Student: Which surface of the target does this minibinder cover? The target is a GNAT family acetyltransferase from Clostridium: MNDLKWEPLSVNHAEELLALWGDSDVIRYTAIPAPCSLEQIRSRIDSLSAFDVFVIRMEGEAMGVVGCIRMDGPGERYGVFYQLKKIFWGKGFATRAVEQLLMKMKEKSSSAVFYADVVAGNIASEKILRHFHFHCISVEEDGFERDGIKRAVRKYKL

The starting binder has 78 residues: MRERLDLEKLTPEQKEKALEIFDNIAFKQRKVVFPAMGKSPEEAKELAKKAQEEYEEELEEFGVTKEELDEIIKKIMQ

Predicted structure:
Amino acid sequence: MNDLKWEPLSVNHAEELLALWGDSDVIRYTAIPAPCSLEQIRSRIDSLSAFDVFVIRMEGEAMGVVGCIRMDGPGERYGVFYQLKKIFWGKGFATRAVEQLLMKMKEKSSSAVFYADVVAGNIASEKILRHFHFHCISVEEDGFERDGIKRAVRKYKL
Amino acid sequence: MRERLDLEKLTPEQKEKALEIFDNIAFKQRKVVFPAMGKSPEEAKELAKKAQEEYEEELEEFGVTKEELDEIIKKIMQ
């Protein structure tokens, strides 16, 4: 079993992340615009690097991005997200990455609370969240729109 | 105009509602923050303004300001 290597997200990752955020299949259920230029990737990295966001490597290959965005207000409340390159899908890697992320964040704060959104149709993401016992606390009908198609968004909390 | 809550004498039901509203605000902030990271600053501001209008209505109905809600949540989390 190969270990995942965790690197804090930085602008030095920008070119490696073209294969991730430039892939229309990877960004299908996100608000990330297509096409995604290198300049837009650097800008996104700059915004995300202020949070607990990491590049995950498998055997030297940048596999994807996993992280938490801390929310304003009281308490240790985080929005969770994870995105892997398509070649790494269906192999349990996202589940392993989310497991390690949650462990890292709970070590920092035992009272941490996590939120995640899942767009209807993103079955893989929903399975991961349910595996870790996230529970759905509301559904926003037509909460997501991309390419003229509206979808419900299920809102999860752990 | 909605009745203001007595922040020092909240019922268990009112505390539960405060937590529910706080969760809803967190989701609206996520919706703005995550999509907005791929949007222009101007688009992000408009999304944040719309999200704020939505939760301000919910706060008004409950009878608190955002700052008062935060105080309630801090006490609950202690």
């Amino acid at each position: 079993m190969n270990d995942l290597k965790w690197e804090p997200l930085s602008v030095n990752h920008a070119e490696e992340l073209l294969a991730l955020w430039g892939d229309s299949d990877v960004i299908r259920y996100t608000a990330i615009p297509a096409p995604c230029s290198l300049e837009q990737i650097r800008s996104r990295i700059d915004s995300l690097s202020a949070f607990d966001v990491f590049v995950i490597r498998m055997e030297g290959e940048a596999m994807g991005v996993v992280g938490c965005i801390r929310m304003d207000g009281p308490g240790e409340r985080y929005g969770v997200f994870y995105q892997l390159k398509k070649i790494f899908w269906g192999k349990g890697f996202a589940t392993r990455a989310v497991e390690q992320l949650l462990m890292k964040m709970k070590e920092k704060s035992s009272s941490a609370v996590f939120y995640a959104d899942v767009v209807a149709g993103n079955i893989a993401s929903e399975k991961i969240l349910r595996h870790f016992h996230f529970h759905c606390i509301s559904v926003e009908e037509d909460g997501f729109e991309r390419d003229g198609i509206k979808r419900a968004v299920r809102k999860y909390k752990l | 105009m909605r009745e203001r809550l007595d922040l020092e004498k909240l019922t268990p039901e009112q505390k539960e509602k405060a937590l529910e509203i706080f969760d809803n605000i967190a989701f609206k902030q996520r919706k703005v923050v995550f999509p907005a990271m791929g949007k222009s600053p101007e688009e992000a501001k408009e999304l944040a303004k719309k999200a704020q209008e939505e939760y301000e209505e919910e706060l008004e109905e409950f009878g608190v300001t955002k700052e008062e809600l935060d105080e309630i949540i801090k006490k609950i989390m202690q």

Tutor: It covers a stretch of β-sheet and the neighbouring loops and helices, where nonpolar side chains lie among charged ones. All the structures and binding effects here come from computation, not measurement. Each trial makes a mutation in the best design so far, the baseline, and is compared with it.

Student: Binder Ala26, in the first helix, rests against target Met71 and Tyr115. What does Ala26→Trp do?

Tutor: The variant is predicted to bind worse. It has no reliable bound arrangement, so we can only infer that the large indole is hard to fit where a methyl group sits.

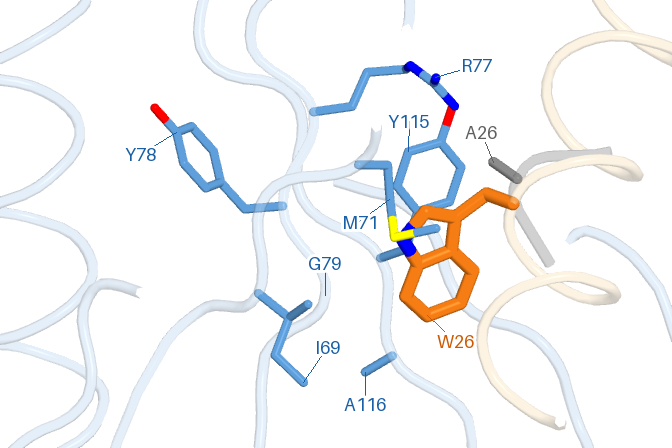
Ala26→Trp, with the old side chain gray, the new one orange, and target residues, including Met71 and Tyr115, blue. Only one of the repeated predictions is pictured each time, with dashes for its possible hydrogen bonds; the description keeps to bonds found in a majority of the models.

Student: Next door, binder Phe27 lies against target Tyr115, Ile137 and Lys155. How does Phe27→Gln fare?

Tutor: It scores far below the baseline, and its position on the target is uncertain. A flexible, polar amide is probably a poor substitute for a broad nonpolar ring on this patch.

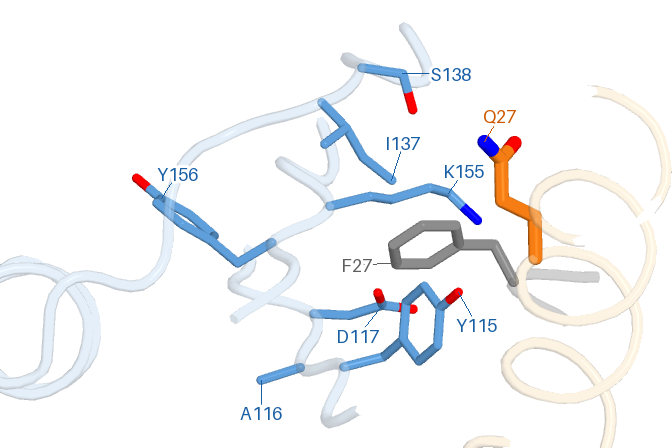
Phe27→Gln beside target Tyr115, Ile137 and Lys155.

Student: In the binder's third helix, Asp70 touches Pro74 in a target loop. What about Asp70→Ile?

Tutor: This is expected to be a weaker binder. Isoleucine might seem a natural partner for proline, but there is no dependable model of the complex to explain the loss.

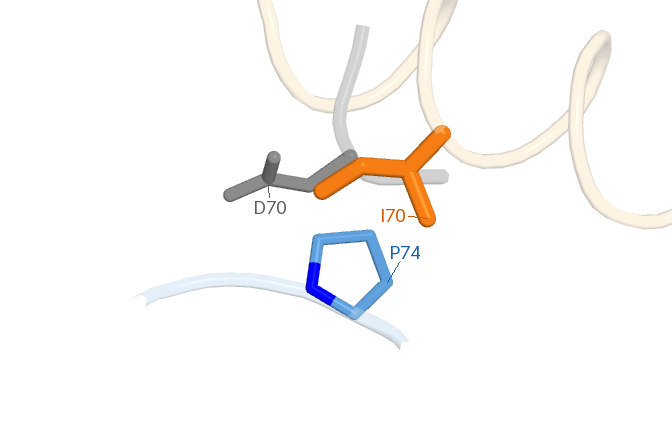
Asp70→Ile next to target Pro74.

Student: Asp23, in the binder's first helix, hydrogen-bonds to target Tyr115, touches Ile137 and forms a salt bridge with Lys157. What follows from Asp23→Gln?

Tutor: A far poorer predicted binder, with no trustworthy placement. Glutamine is both neutral and longer, so it gives up the salt bridge and may also fit the site badly.

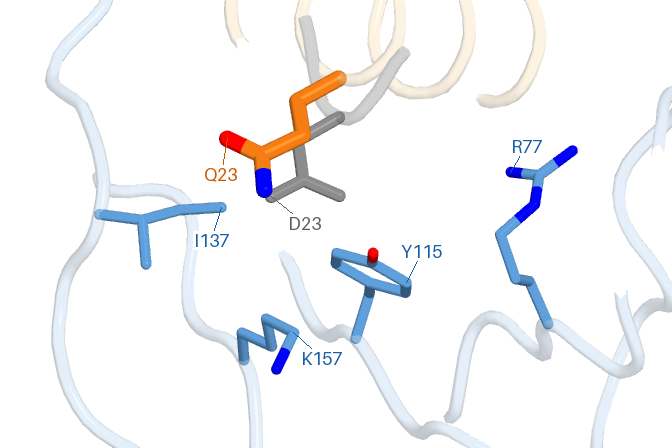
Asp23→Gln with target Tyr115, Ile137 and Lys157.

Student: Further along that helix, binder Lys31 makes a salt bridge with target Glu140. What happens with Lys31→Tyr?

Tutor: The design is predicted to bind far worse. Its contacts cannot be assigned, but tyrosine has no positive charge to offer the glutamate, which suggests that the pairing matters. The starting design is still the baseline.

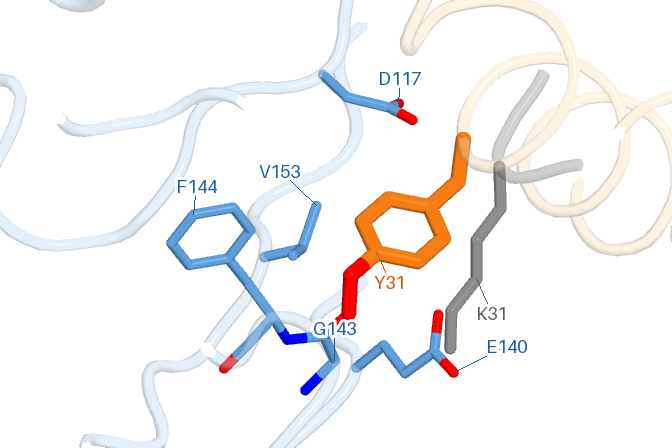
Lys31→Tyr near target Asp117, Glu140 and Phe144.

Student: Binder Arg30 lies over target Met71 and Gly79 and forms a salt bridge with Asp117. How does Arg30→Met compare?

Tutor: It scores above the baseline and is carried forward. Methionine loses the salt bridge, keeps the contacts with target Met71 and Gly79, and adds Tyr115 and Ala116. This largely uncharged part of the sheet probably suits a flexible nonpolar chain, which avoids the cost of drawing a charge out of water.

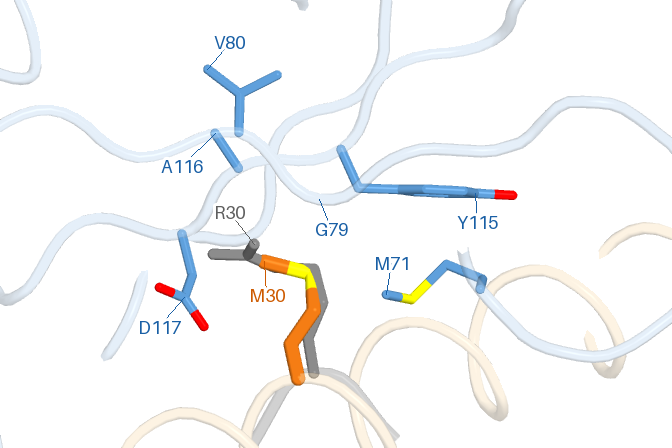
Arg30→Met among target Met71, Gly79, Tyr115, Ala116 and Asp117.

Student: With Met30 in place, binder Ala26 still touches target Met71 and Tyr115. What does Ala26→Phe give?

Tutor: A poorer predicted binder. The ring keeps those partners and also reaches target Arg77, Tyr78 and Gly79, but binder Gln29 loses its hydrogen bond to the backbone of target Asp72. Making room for the ring may cost more than the extra contact returns.

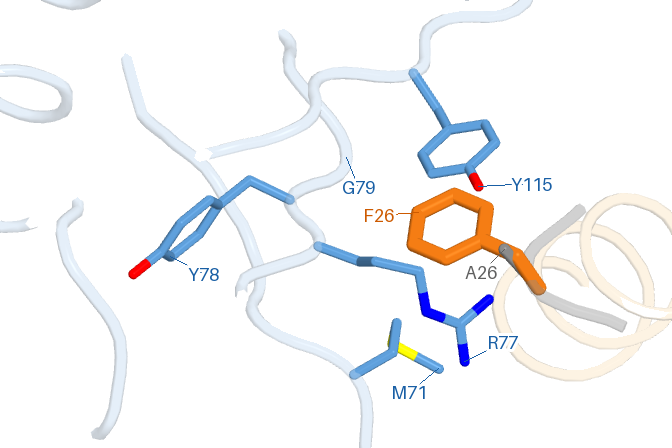
Ala26→Phe with target Met71, Arg77, Tyr78, Gly79 and Tyr115.

Student: And Ala26→Arg, at that same spot by target Met71 and Tyr115?

Tutor: That variant is expected to be a much weaker binder, and no clear binding mode emerges. Arginine probably crowds the site, and its charge could be unwelcome near target Arg77.

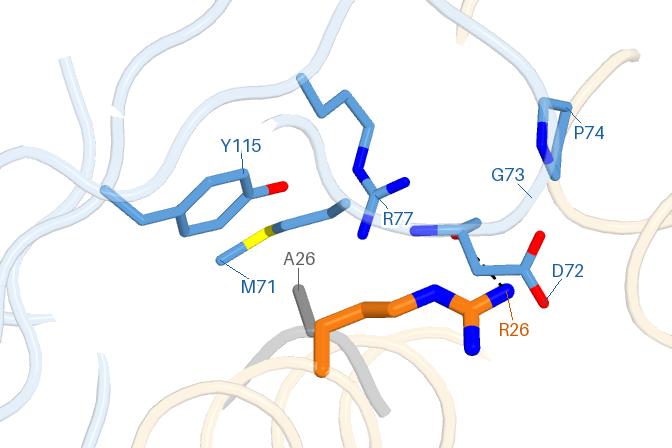
Ala26→Arg near target Met71, Arg77 and Tyr115.

Student: What if Ala26→Glu puts a negative charge beside target Met71 and Tyr115?

Tutor: It too scores far below the baseline, with its placement unresolved. Since both charges fare badly, the likely trouble is forcing a longer, charged group into a snug, mostly nonpolar space.

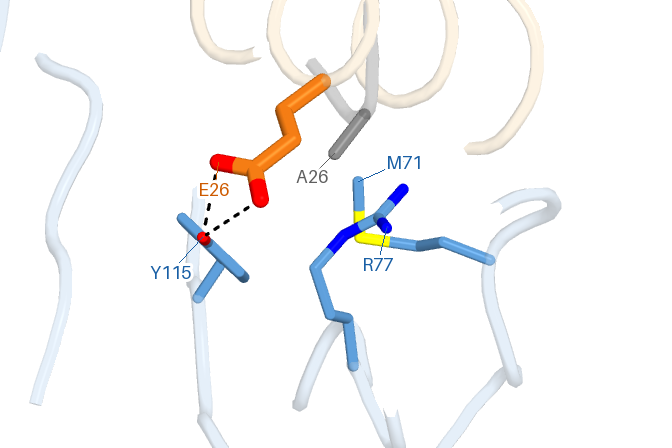
Ala26→Glu alongside target Met71, Arg77 and Tyr115.

Student: A helical turn earlier, binder Phe22 leans on target Pro74 and Arg77. What is the effect of Phe22→Tyr?

Tutor: The design is predicted to bind better, so Tyr22 joins Met30 in the baseline. The ring keeps both partners, the new hydroxyl hydrogen-bonds to the backbone of target Pro74, and the residue's own backbone hydrogen-bonds to target Arg77. Tyrosine seems to add polar anchoring without sacrificing packing.

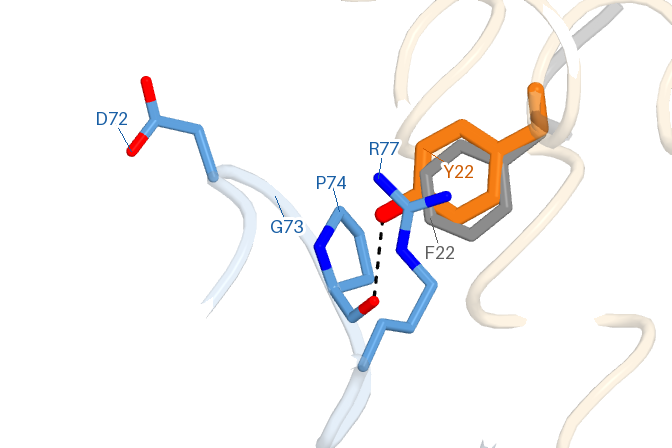
Phe22→Tyr beside target Pro74 and Arg77.

Student: Binder Asp23 meets target Tyr115, Ile137 and Lys157. Asp23→Glu keeps the charge and adds a methylene group. How does it do?

Tutor: It is a much poorer predicted binder. The hydrogen bond to target Tyr115 and the salt bridge with Lys157 survive, but the Ile137 contact goes, and binder Ala26 parts from target Tyr115. Taken with the glutamine result, this suggests that aspartate's short reach lets the surrounding surfaces meet.

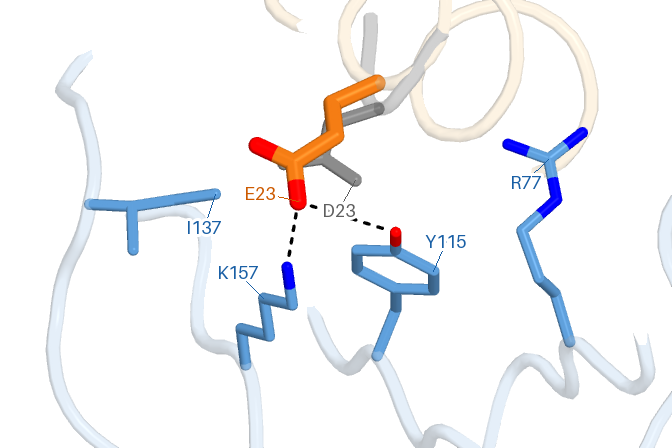
Asp23→Glu among target Tyr115, Ile137 and Lys157.

Student: Ile73, in the binder's third helix, now only grazes target Pro74. What about Ile73→Met?

Tutor: It scores about level with the baseline, so isoleucine stays. Methionine finds no lasting contact with the target, and the position appears to contribute little.

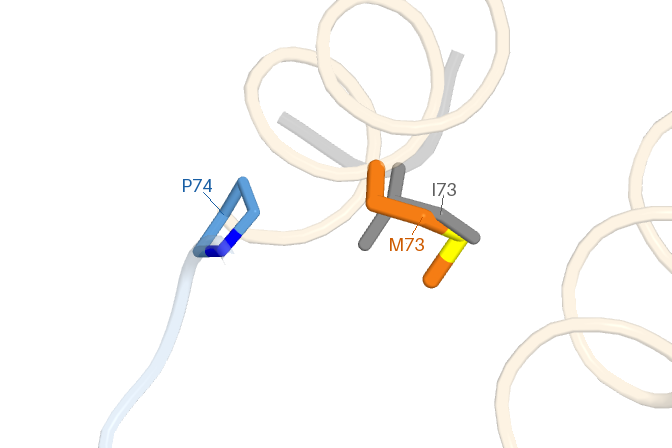
Ile73→Met near target Pro74.

Student: Near the end of that helix, binder Met77 covers target Pro74 and Gly75. What comes of Met77→Lys?

Tutor: The variant is predicted to bind worse. Lysine does not settle against the target, although binder Tyr22 gains a hydrogen bond to target Arg77. The charged tip probably prefers water to the loop surface that methionine covers.

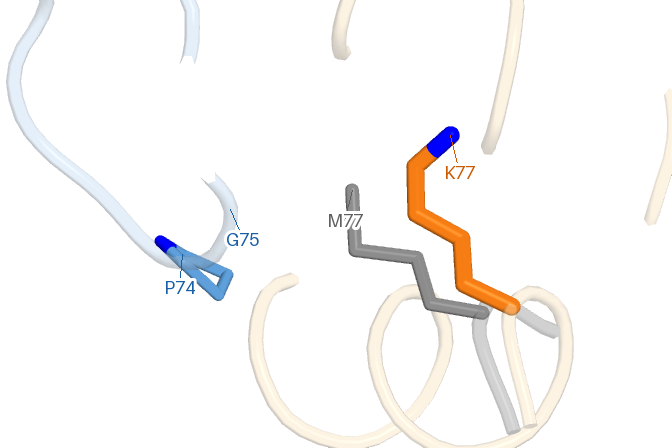
Met77→Lys with target Pro74 and Gly75.

Student: In this baseline, binder Phe27 contacts target Tyr115, Asp117, Ile137 and Lys155. Where does Phe27→Tyr land?

Tutor: It scores below the baseline. Tyrosine gains a hydrogen bond to the backbone of target Tyr156 and keeps the other contacts except Asp117. The new bond may not repay the cost of stripping water from the hydroxyl and fitting it in.

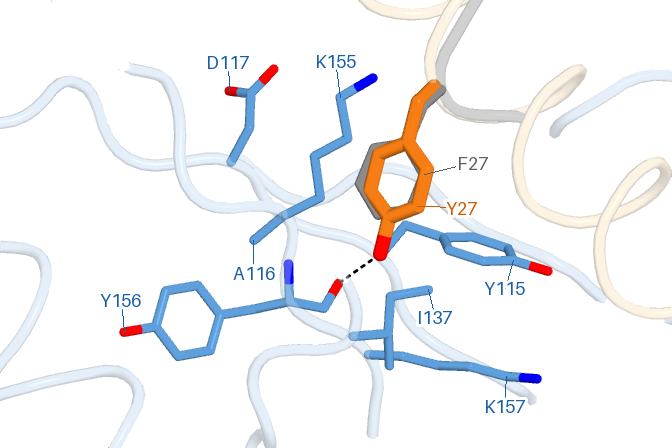
Phe27→Tyr among target Tyr115, Asp117, Ile137, Lys155 and Tyr156.

Student: Back at binder Asp70, which sits against target Pro74, what does Asp70→Ser do?

Tutor: A weaker binder is expected. Serine still touches the proline, and binder Gln29 gains contact with target Met71, so the contacts do not account for the drop. Both serine and isoleucine remove a negative charge, which might be what matters.

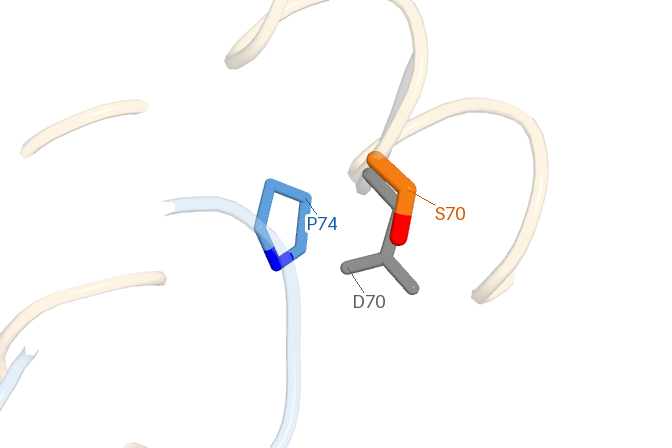
Asp70→Ser beside target Pro74.

Student: How about Ala26→Pro, where the binder's first helix meets target Met71 and Tyr115?

Tutor: That design is predicted to bind far worse. Proline keeps those contacts and adds target Arg77. Elsewhere, binder Asn24 gains a hydrogen bond to target Lys155, and binder Gln29 meets target Met71. However, binder Tyr22 and Lys74 stop packing against target Pro74, and binder Met30 leaves target Ala116. Proline lacks the backbone NH that a helix uses for hydrogen bonding, so it plausibly distorts this segment.

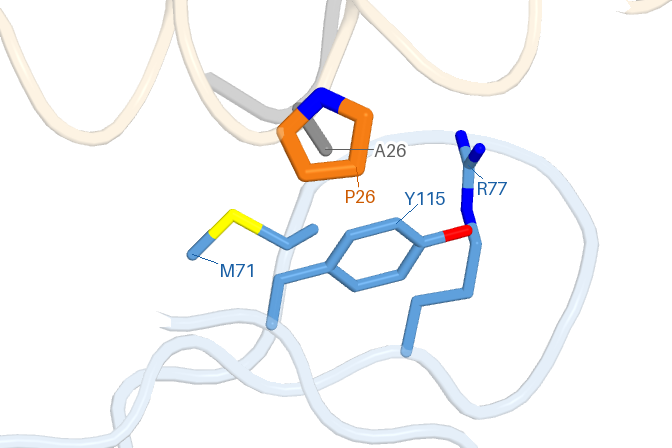
Ala26→Pro with target Met71, Arg77 and Tyr115.

Student: And Phe27→Ala, at the binder position touching target Tyr115, Asp117, Ile137 and Lys155?

Tutor: It scores far below the baseline. Alanine retains only target Lys155, touching it and hydrogen-bonding to it through the binder backbone. The binder shifts, its Met30 reaching target Asp117 and its Met37 losing target Arg44. The phenyl ring probably helps seat the whole helix.

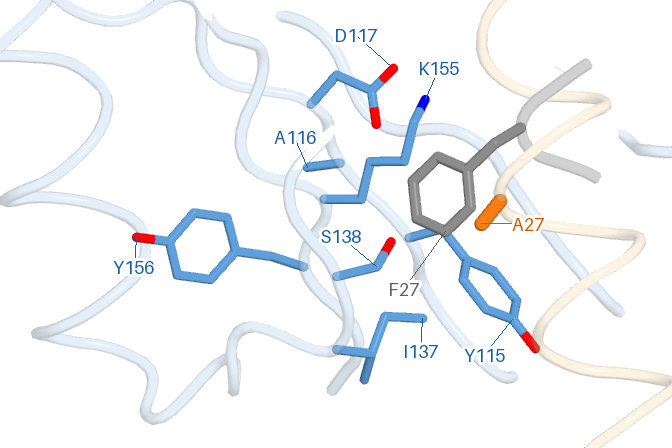
Phe27→Ala near target Tyr115, Asp117, Ile137 and Lys155.

Student: Binder Pro35, late in the first helix, rests on Ala31 in a target loop. What happens with Pro35→Ser?

Tutor: This is a better predicted binder and becomes the baseline. Serine only brushes target Ala31, but Met37, in the binder loop that follows, gains contact with target Ile41. Removing the rigid proline may let the helix end and loop settle more comfortably.

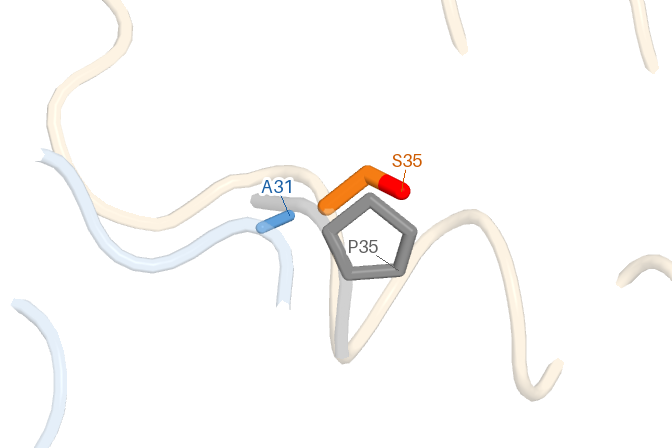
Pro35→Ser next to target Ala31.

Student: Which design ranks highest overall?

Tutor: The one combining Phe22→Tyr, Arg30→Met and Pro35→Ser. It is predicted to bind far better than the starting design, and its interface is modelled with confidence. Its sequence is: MRERLDLEKLTPEQKEKALEIYDNIAFKQMKVVFSAMGKSPEEAKELAKKAQEEYEEELEEFGVTKEELDEIIKKIMQ

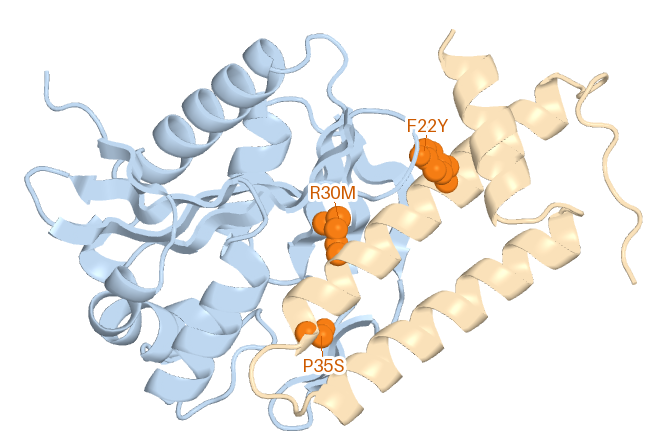
The whole final complex, with the target pale blue, the binder pale orange and the side chains that differ from the start as orange spheres.

Student: So what does this target want from a binder?

Tutor: The predictions favor an interface carried mainly by the binder's first helix. Around target Tyr115, they prefer a short acid at binder position 23, a small alanine at 26, a plain phenyl ring at 27 and a flexible nonpolar chain at 30. On the flanks, binder Tyr22 both packs and hydrogen-bonds at target Pro74, while binder Lys31 pairs with target Glu140. Serine is favored over proline at binder position 35, with Met37 reaching the target's helices. In the binder's third helix, Asp70 and Met77 are preferred against the target's Pro74 loop, while position 73 accepts isoleucine or methionine.

On the binder, the predictions argue against bulk, charge or proline at 26, lengthening 23, removing or hydroxylating the ring at 27, neutral replacements at 31 and 70, and lysine at 77. They favor an added hydrogen bond where the existing packing survives it.